Client: My target is the ATP-cone domain of the transcriptional repressor NrdR from Xylella fastidiosa: PVIIKKDGGREAFDGRKLRTSFDRALQKRPVAEECIEMALRAVIHRLRMAGEREVPSIVVGEYVMAELRKLDHVGYVRFASVYRSFQDVAD

My starting nanobody, numbered sequentially along the chain, is: QLQLVESGGGLVQAGGSMRLSCAASGSITGYISGWHRQAPGKQRELVAAILGSVIDYDDSVKGRFTISRDNTKNTVYLQMNSLKVEDTAVYYCARIDVGGGFRYYWGQGTQVTVSS

Here is the predicted structure of the unmutated complex.
Amino acid sequence: PVIIKKDGGREAFDGRKLRTSFDRALQKRPVAEECIEMALRAVIHRLRMAGEREVPSIVVGEYVMAELRKLDHVGYVRFASVYRSFQDVAD
Amino acid sequence: QLQLVESGGGLVQAGGSMRLSCAASGSITGYISGWHRQAPGKQRELVAAILGSVIDYDDSVKGRFTISRDNTKNTVYLQMNSLKVEDTAVYYCARIDVGGGFRYYWGQGTQVTVSS
């Protein structure tokens, strides 16, 4: 899908940028690589099941938050606290 | 409309301690509370965040700073020990509402200056 950023900018969904978001939130956290990969797939699956051609970046952020809450509560708090720095999805 | 008011900033010598307070005009229970700082010429950066018993610190302050809160007073604290000149910044209190689309409420900031 196409991601609509807060400033109205558009970009194609990039799984690598999504992975970077998880990596930054979980830096130095005891979370297995396999679990991070499963969470990434879950976010991608939710985006596909929603079926929307265009998705606001805030919605992607909410999906990331849901997965982080299951993976690591510190990572969850970290991501939410600096989300404005991630407004350009995975940057 | 929620308001956040920081206090406790000022001038302190390196190695010293300082305690910041952030009084909220409404409830902070169930929301993420945080402290951010912005040094001259730099971007605002996260210092510490707390949600219930879950706390995250920036590596540069871990072991020296302690975030805490009193939900009955709707007040968030930042105890800063072993202060360094590089801790000099304007410190901002924040409340983050995740369920409301990542809405951020900011205080006006309090200046902390650490002299050598």

What is the site like?

Consultant: Mostly helical. Binder Ile32, Leu51 and Val54 gather around target Val77, while Val98, Phe102 and Tyr104 of the binder's CDR3 loop cover target Ile58, Met65 and much of Ala80 to Arg84. Nothing here comes from an assay; every structure and effect on binding is a model's prediction. Each round alters the parent, the best design so far.

Client: Should histidine in place of Tyr104 be considered a downgrade?

Consultant: Yes, a slight predicted downgrade. Tyrosine hydrogen-bonds to the backbone of target Ala80 and Tyr83 and rests against Ser81 and Arg84. The shorter histidine bonds only to the Ser81 backbone, and binder Ile32 and Leu51 slip off target Val77. Tyrosine stays.

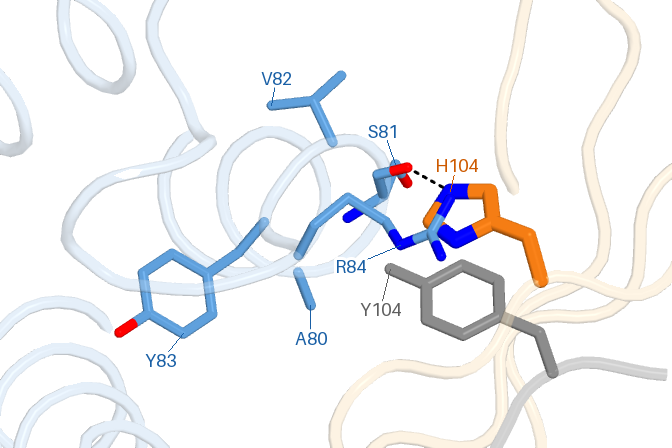
Histidine in place of Tyr104 near target Ala80 to Arg84, with the old side chain gray, the new one orange and target residues blue. Dashes in these pictures mark polar contacts in a single prediction; the text goes by what most predictions agree on, which may be fewer bonds.

Client: What is the expected effect of methionine in place of Asp56 with tyrosine in place of Phe102?

Consultant: Binding is expected to fall sharply, and the variant has no dependable placement. In the parent, Asp56 forms a salt bridge with target Arg78, and Phe102 lies among target Ile58, Met65 and Tyr83. Losing the charge or pushing a hydroxyl into that greasy patch could each hurt.

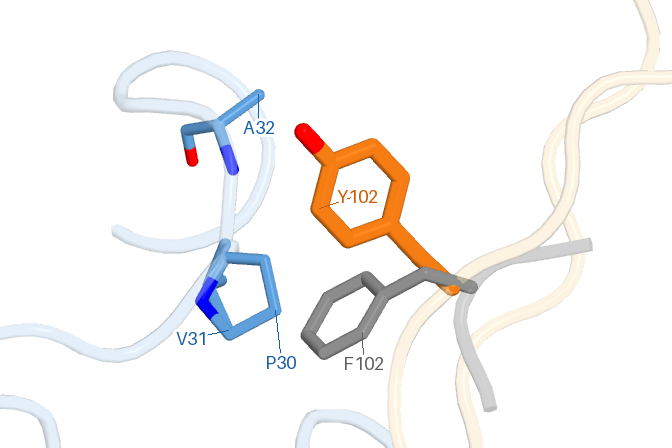
Tyrosine in place of Phe102, with the parent overlaid on the variant's pose, beside target Pro30, Val31 and Ala32.

Client: Would glycine in place of Leu51 destabilise the complex?

Consultant: Yes, severely, the predictions say. Leucine leans on target Val77; with glycine, no convincing bound arrangement emerges. Removing the side chain probably gives up hydrophobic cover and may loosen the binder's CDR2 loop.

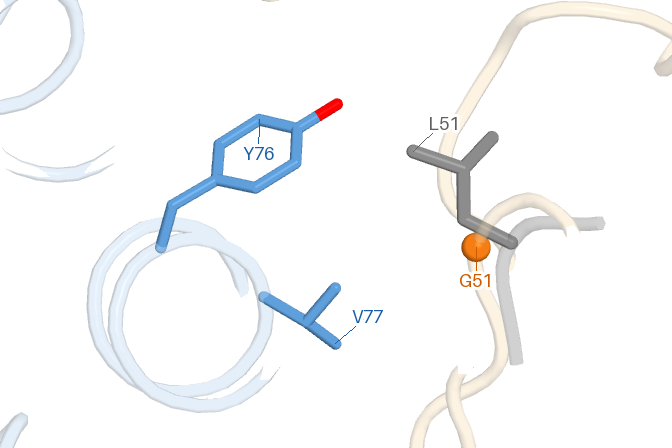
Glycine in place of Leu51, beside target Tyr76 and Val77.

Client: Would ordering tyrosine in place of Ile96 give me a better binder?

Consultant: No, a predicted equivalent. Isoleucine only grazes target Ala80, whereas tyrosine rests on Ser81. Binder Phe102 gains target Ser85 and Phe86 but leaves Ala80, so the changes seem to cancel. The parent stands.

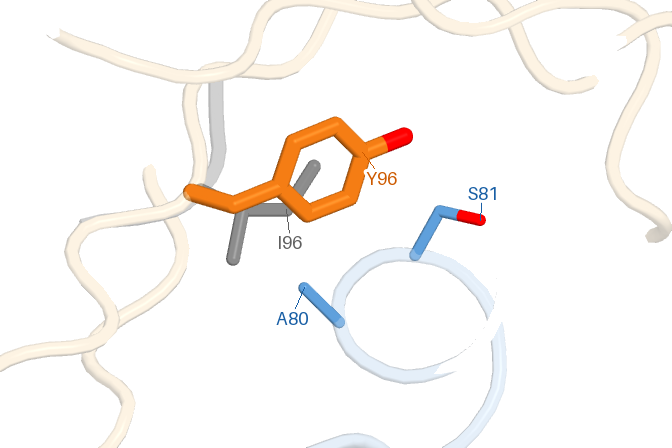
Tyrosine in place of Ile96, beside target Ala80 and Ser81.

Client: Is isoleucine in place of Phe102 a downgrade?

Consultant: Probably, though the prediction leaves some doubt. Isoleucine still meets target Ile58, Met65 and Tyr83 but misses Gly61 and Ala80, and binder Tyr104 comes off target Arg84. The smaller side chain may cover the patch less fully. The swap is dropped.

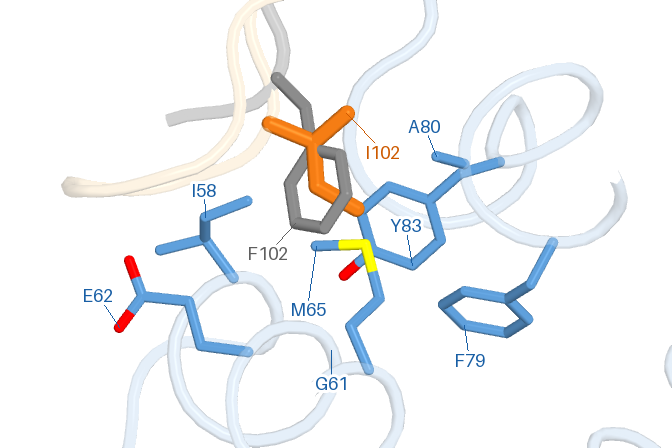
Isoleucine in place of Phe102, among target Ile58, Gly61, Met65, Ala80 and Tyr83.

Client: Briefly, what should methionine in place of Phe102 do to binding?

Consultant: It is expected to have essentially no effect, so the parent stays. Methionine retains target Ile58, Met65, Ala80 and Tyr83 and adds a backbone hydrogen bond to Arg84. A flexible hydrophobic chain can apparently stand in for the ring.

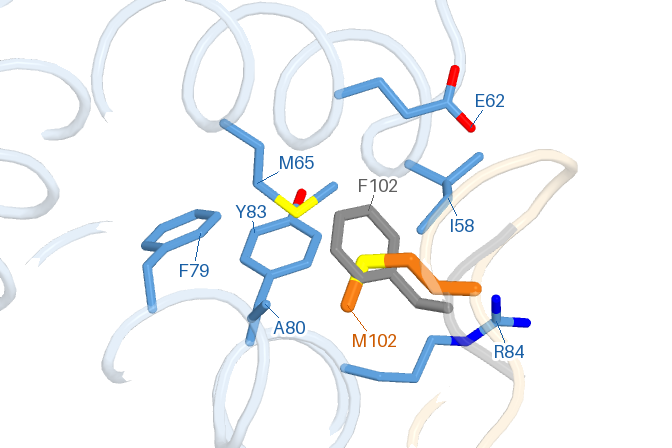
Methionine in place of Phe102, among target Ile58, Met65, Ala80, Tyr83 and Arg84.

Client: Would leucine in place of Ile28 destabilise the complex?

Consultant: No, modelled stability stays about the same. Neither side chain at this CDR1 position keeps lasting contact with the target, which may explain the indifference. Isoleucine remains.

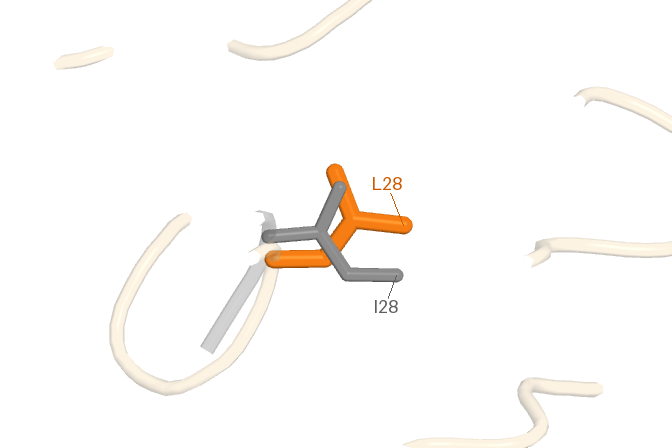
Leucine in place of Ile28, with no target residue near enough to draw.

Client: Would aspartate in place of Tyr104 get me a better binder?

Consultant: No, a computed equivalent, so it is not kept. Aspartate gives up tyrosine's hydrogen bonds to the target backbone but forms a salt bridge with target Arg84. Pairing opposite charges plausibly offsets the loss.

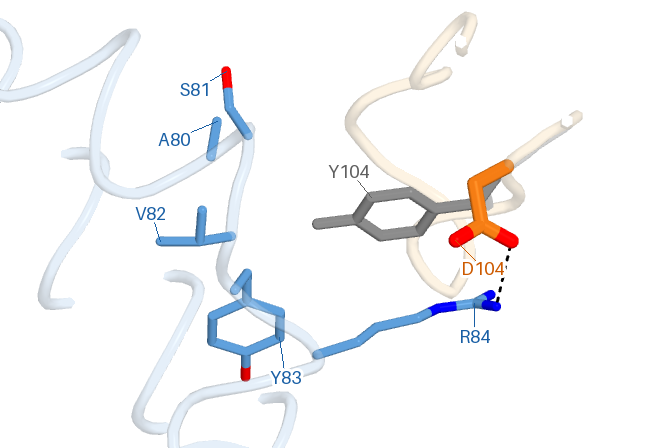
Aspartate in place of Tyr104, near target Ala80 to Arg84.

Client: Is threonine in place of Val54 with isoleucine in place of Phe102 a downgrade?

Consultant: No, a predicted lateral move, leaving the parent unchanged. Threonine, shaped much like valine, touches the same target His73, Val74 and Val77. Isoleucine holds only target Met65 and Tyr83. Since isoleucine alone is probably worse, threonine may be compensating.

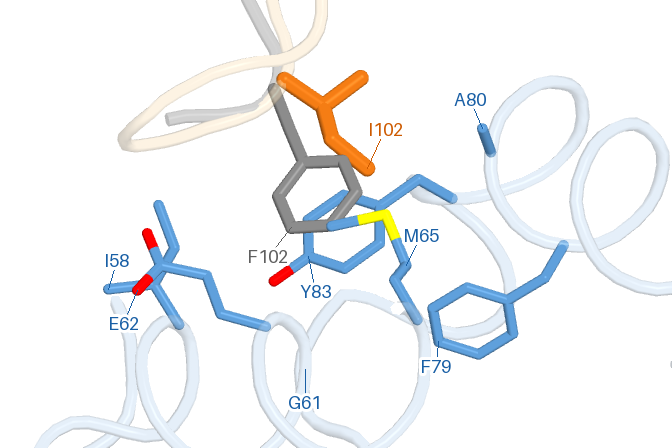
Isoleucine in place of Phe102, among target Ile58, Met65, Ala80 and Tyr83.

Client: What do you expect from glutamine in place of Ile32 with valine in place of Phe102?

Consultant: Greatly diminished predicted binding, with no reliable docking. Glutamine puts a polar amide where isoleucine touches target Val77, and valine offers much less surface than phenylalanine to the target's Met65 patch. Either or both could be responsible.

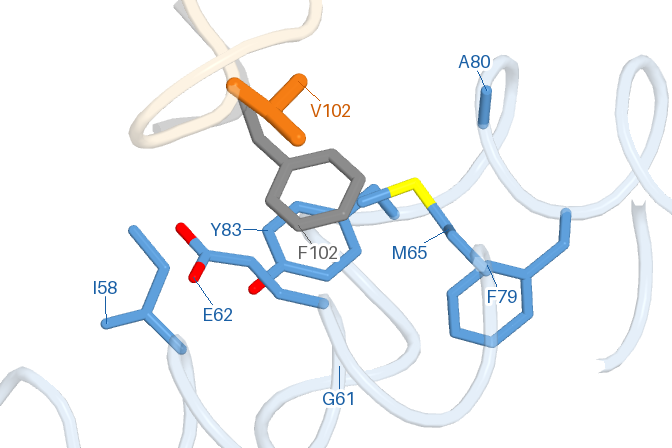
Valine in place of Phe102, shown with target Ile58, Met65, Ala80 and Tyr83.

Client: Would tryptophan in place of Ile32 destabilise the complex?

Consultant: Yes, it is predicted to be far less stable, and the nanobody's position becomes uncertain. Isoleucine sits against target Val77, where tryptophan's double ring is probably too bulky to fit.

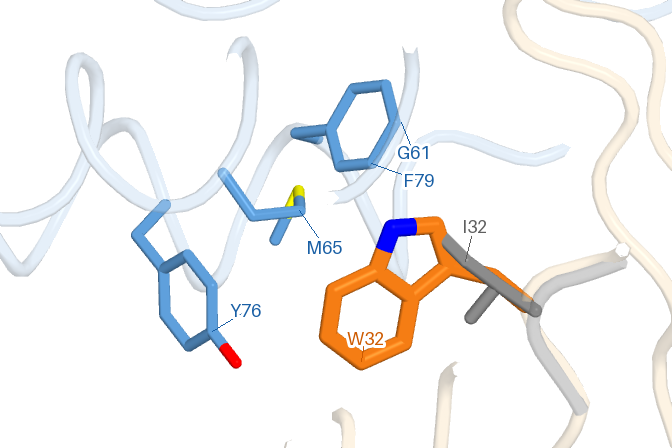
Tryptophan in place of Ile32, with the parent overlaid on the variant's pose, beside target Gly61, Met65, Tyr76 and Phe79.

Client: Would ordering threonine in place of Val98 with isoleucine in place of Phe102 give me a better binder?

Consultant: Yes, slightly better by prediction, and this becomes the parent. Threonine keeps valine's contact with target Met65 and adds a hydrogen bond to Tyr76, while isoleucine covers target Ile58, Met65 and Tyr83. Comparison with isoleucine alone suggests that threonine helps in this setting.

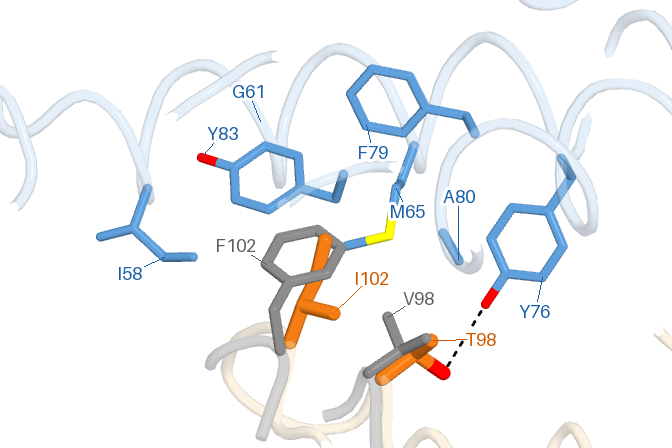
Isoleucine in place of Phe102 and threonine in place of Val98, among target Ile58, Met65, Tyr76 and Tyr83.

Client: Is threonine in place of Val54 with histidine in place of Tyr104 a downgrade from that parent?

Consultant: No, the prediction is essentially level, and the parent stays. Threonine preserves valine's contacts. Tyrosine here bonds to the backbone of target Ala80, Ser81, Tyr83 and Arg84, histidine only to Ser81, and binder Thr98 loses its bond to target Tyr76. The contacts don't explain why this costs so little.

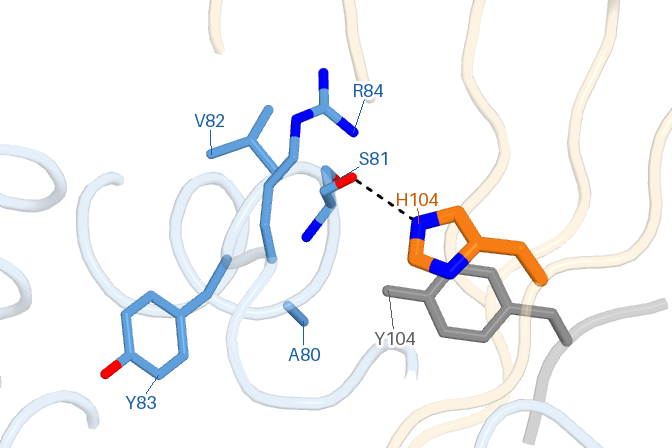
Histidine in place of Tyr104, near target Ala80 to Arg84.

Client: For my report, what is the expected effect of valine in place of Ile96 with histidine in place of Tyr104?

Consultant: Binding is expected to improve slightly, and both swaps join the parent. Binder position 96 shifts from target Ser81 to Ala80. Histidine lacks tyrosine's contact with target Arg84 but bonds to the backbone of Ala80, Ser81 and Tyr83. The smaller valine may let histidine settle in, though neither swap can take sole credit.

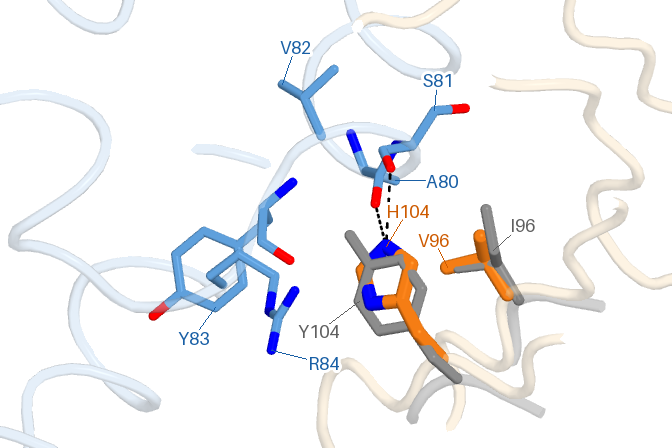
Histidine in place of Tyr104 and valine in place of Ile96, near target Ala80 to Arg84.

Client: Would tyrosine in place of Ala49 with asparagine in place of His104 destabilise the complex?

Consultant: Yes, a large destabilisation is predicted, with no trustworthy binding geometry. Alanine just brushes target Val77 and Ser81, so a tyrosine might collide there. Asparagine might also fail to reproduce histidine's backbone bonds. The two effects can't be separated.

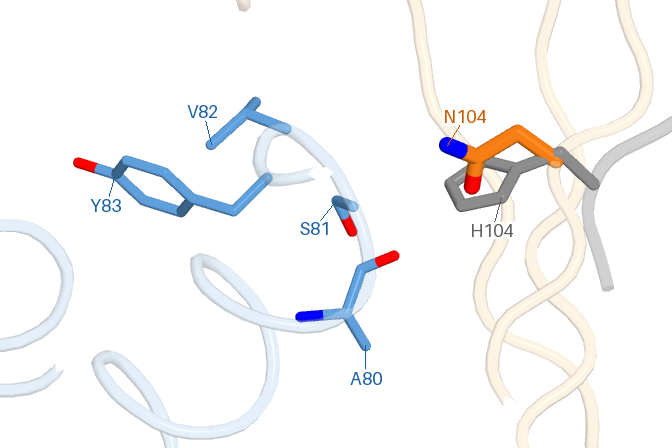
Asparagine in place of His104, shown with target Ala80 to Tyr83.

Client: Would leucine in place of Thr98 with tyrosine in place of His104 give me a better binder?

Consultant: No, a worse one in the predictions. Leucine touches target Tyr76 and Ala80 but loses Met65 and the hydrogen bond. Tyrosine shifts toward target Arg84, Ser85 and Asp91, while binder Val96 leaves target Ala80 and binder Ile102 leaves target Tyr83. Together, the larger residues may displace CDR3.

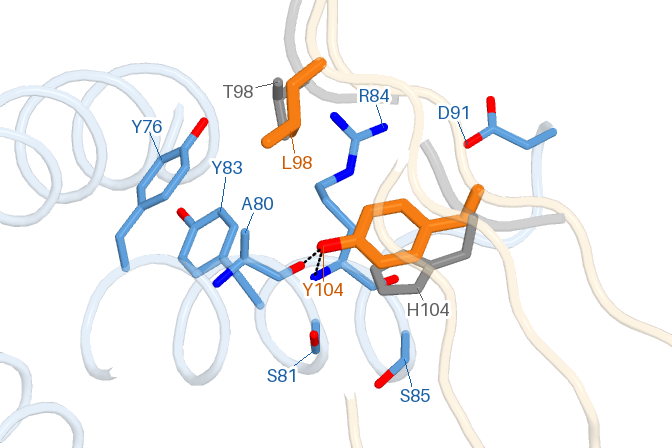
Tyrosine in place of His104 and leucine in place of Thr98, among target Tyr76, Ala80, Arg84, Ser85 and Asp91.

Client: Is threonine in place of Val54, on its own, a downgrade?

Consultant: No, a predicted upgrade, and it enters the parent. Both residues rest on target His73, Val74 and Val77, so the contacts don't explain the gain. Perhaps a hydroxyl suits the partly polar surroundings of His73.

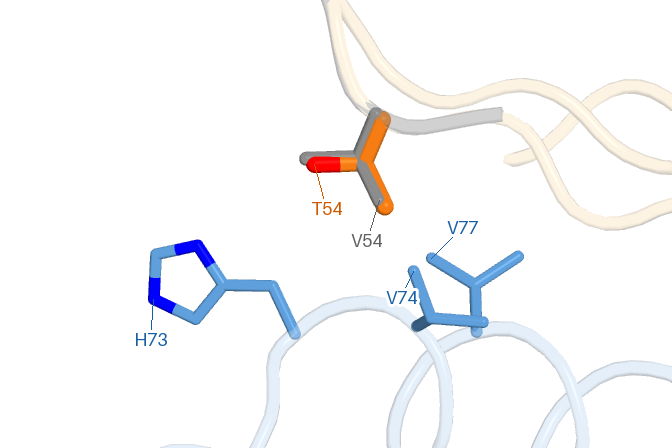
Threonine in place of Val54, beside target His73, Val74 and Val77.

Client: What is the expected effect of valine in place of Thr98?

Consultant: No appreciable change in binding is expected, so threonine stays. Valine keeps target Met65 and loses the hydrogen bond to Tyr76, which suggests that bond is dispensable in this parent.

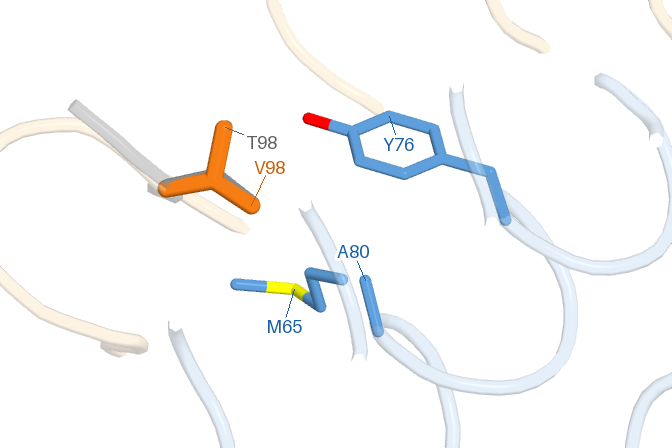
Valine in place of Thr98, beside target Met65, Tyr76 and Ala80.

Client: Which design ranks highest overall?

Consultant: This one: QLQLVESGGGLVQAGGSMRLSCAASGSITGYISGWHRQAPGKQRELVAAILGSTIDYDDSVKGRFTISRDNTKNTVYLQMNSLKVEDTAVYYCARVDTGGGIRHYWGQGTQVTVSS

It carries threonine in place of Val54, valine in place of Ile96, threonine in place of Val98, isoleucine in place of Phe102 and histidine in place of Tyr104. Its predicted binding is far better than the start's, with moderate confidence in the modelled interface.

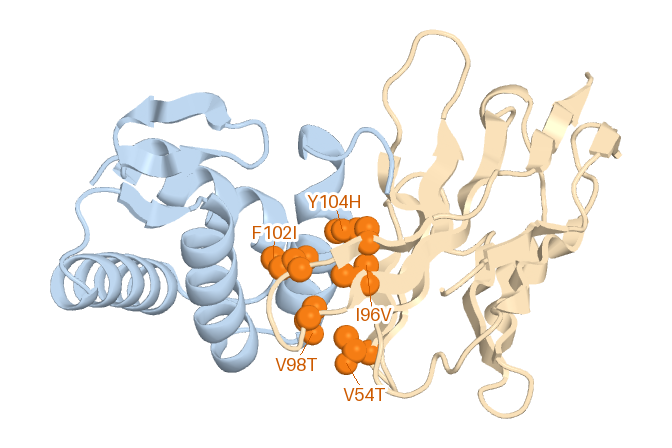
The whole final complex, with the target pale blue, the binder pale orange and side chains that differ from the start as orange spheres.

Client: So what does this target want from a binder?

Consultant: The predictions favor medium-sized hydrophobic side chains, binder Ile32 and Leu51, against target Val77, with binder Thr54 alongside. The top design also keeps Leu46 on target Ser81 and Val82, and salt bridges from binder Asp56 and Asp59 to target Arg78 and Lys28, respectively.

In CDR3, they favor a compact combination: valine at 96 on target Ala80, threonine or valine at 98 on target Met65, a hydrophobic residue at 102 spanning target Ile58, Met65 and Tyr83, and histidine at 104 bonding to the target backbone. Judge these together, since binder Ile102 and His104 each look unfavorable alone.

They argue against glycine at binder position 51 and tryptophan at 32. From paired swaps only, they also warn against a polar residue at 32, bulk at 49, losing the charge at 56, and enlarging 98 and 104 together.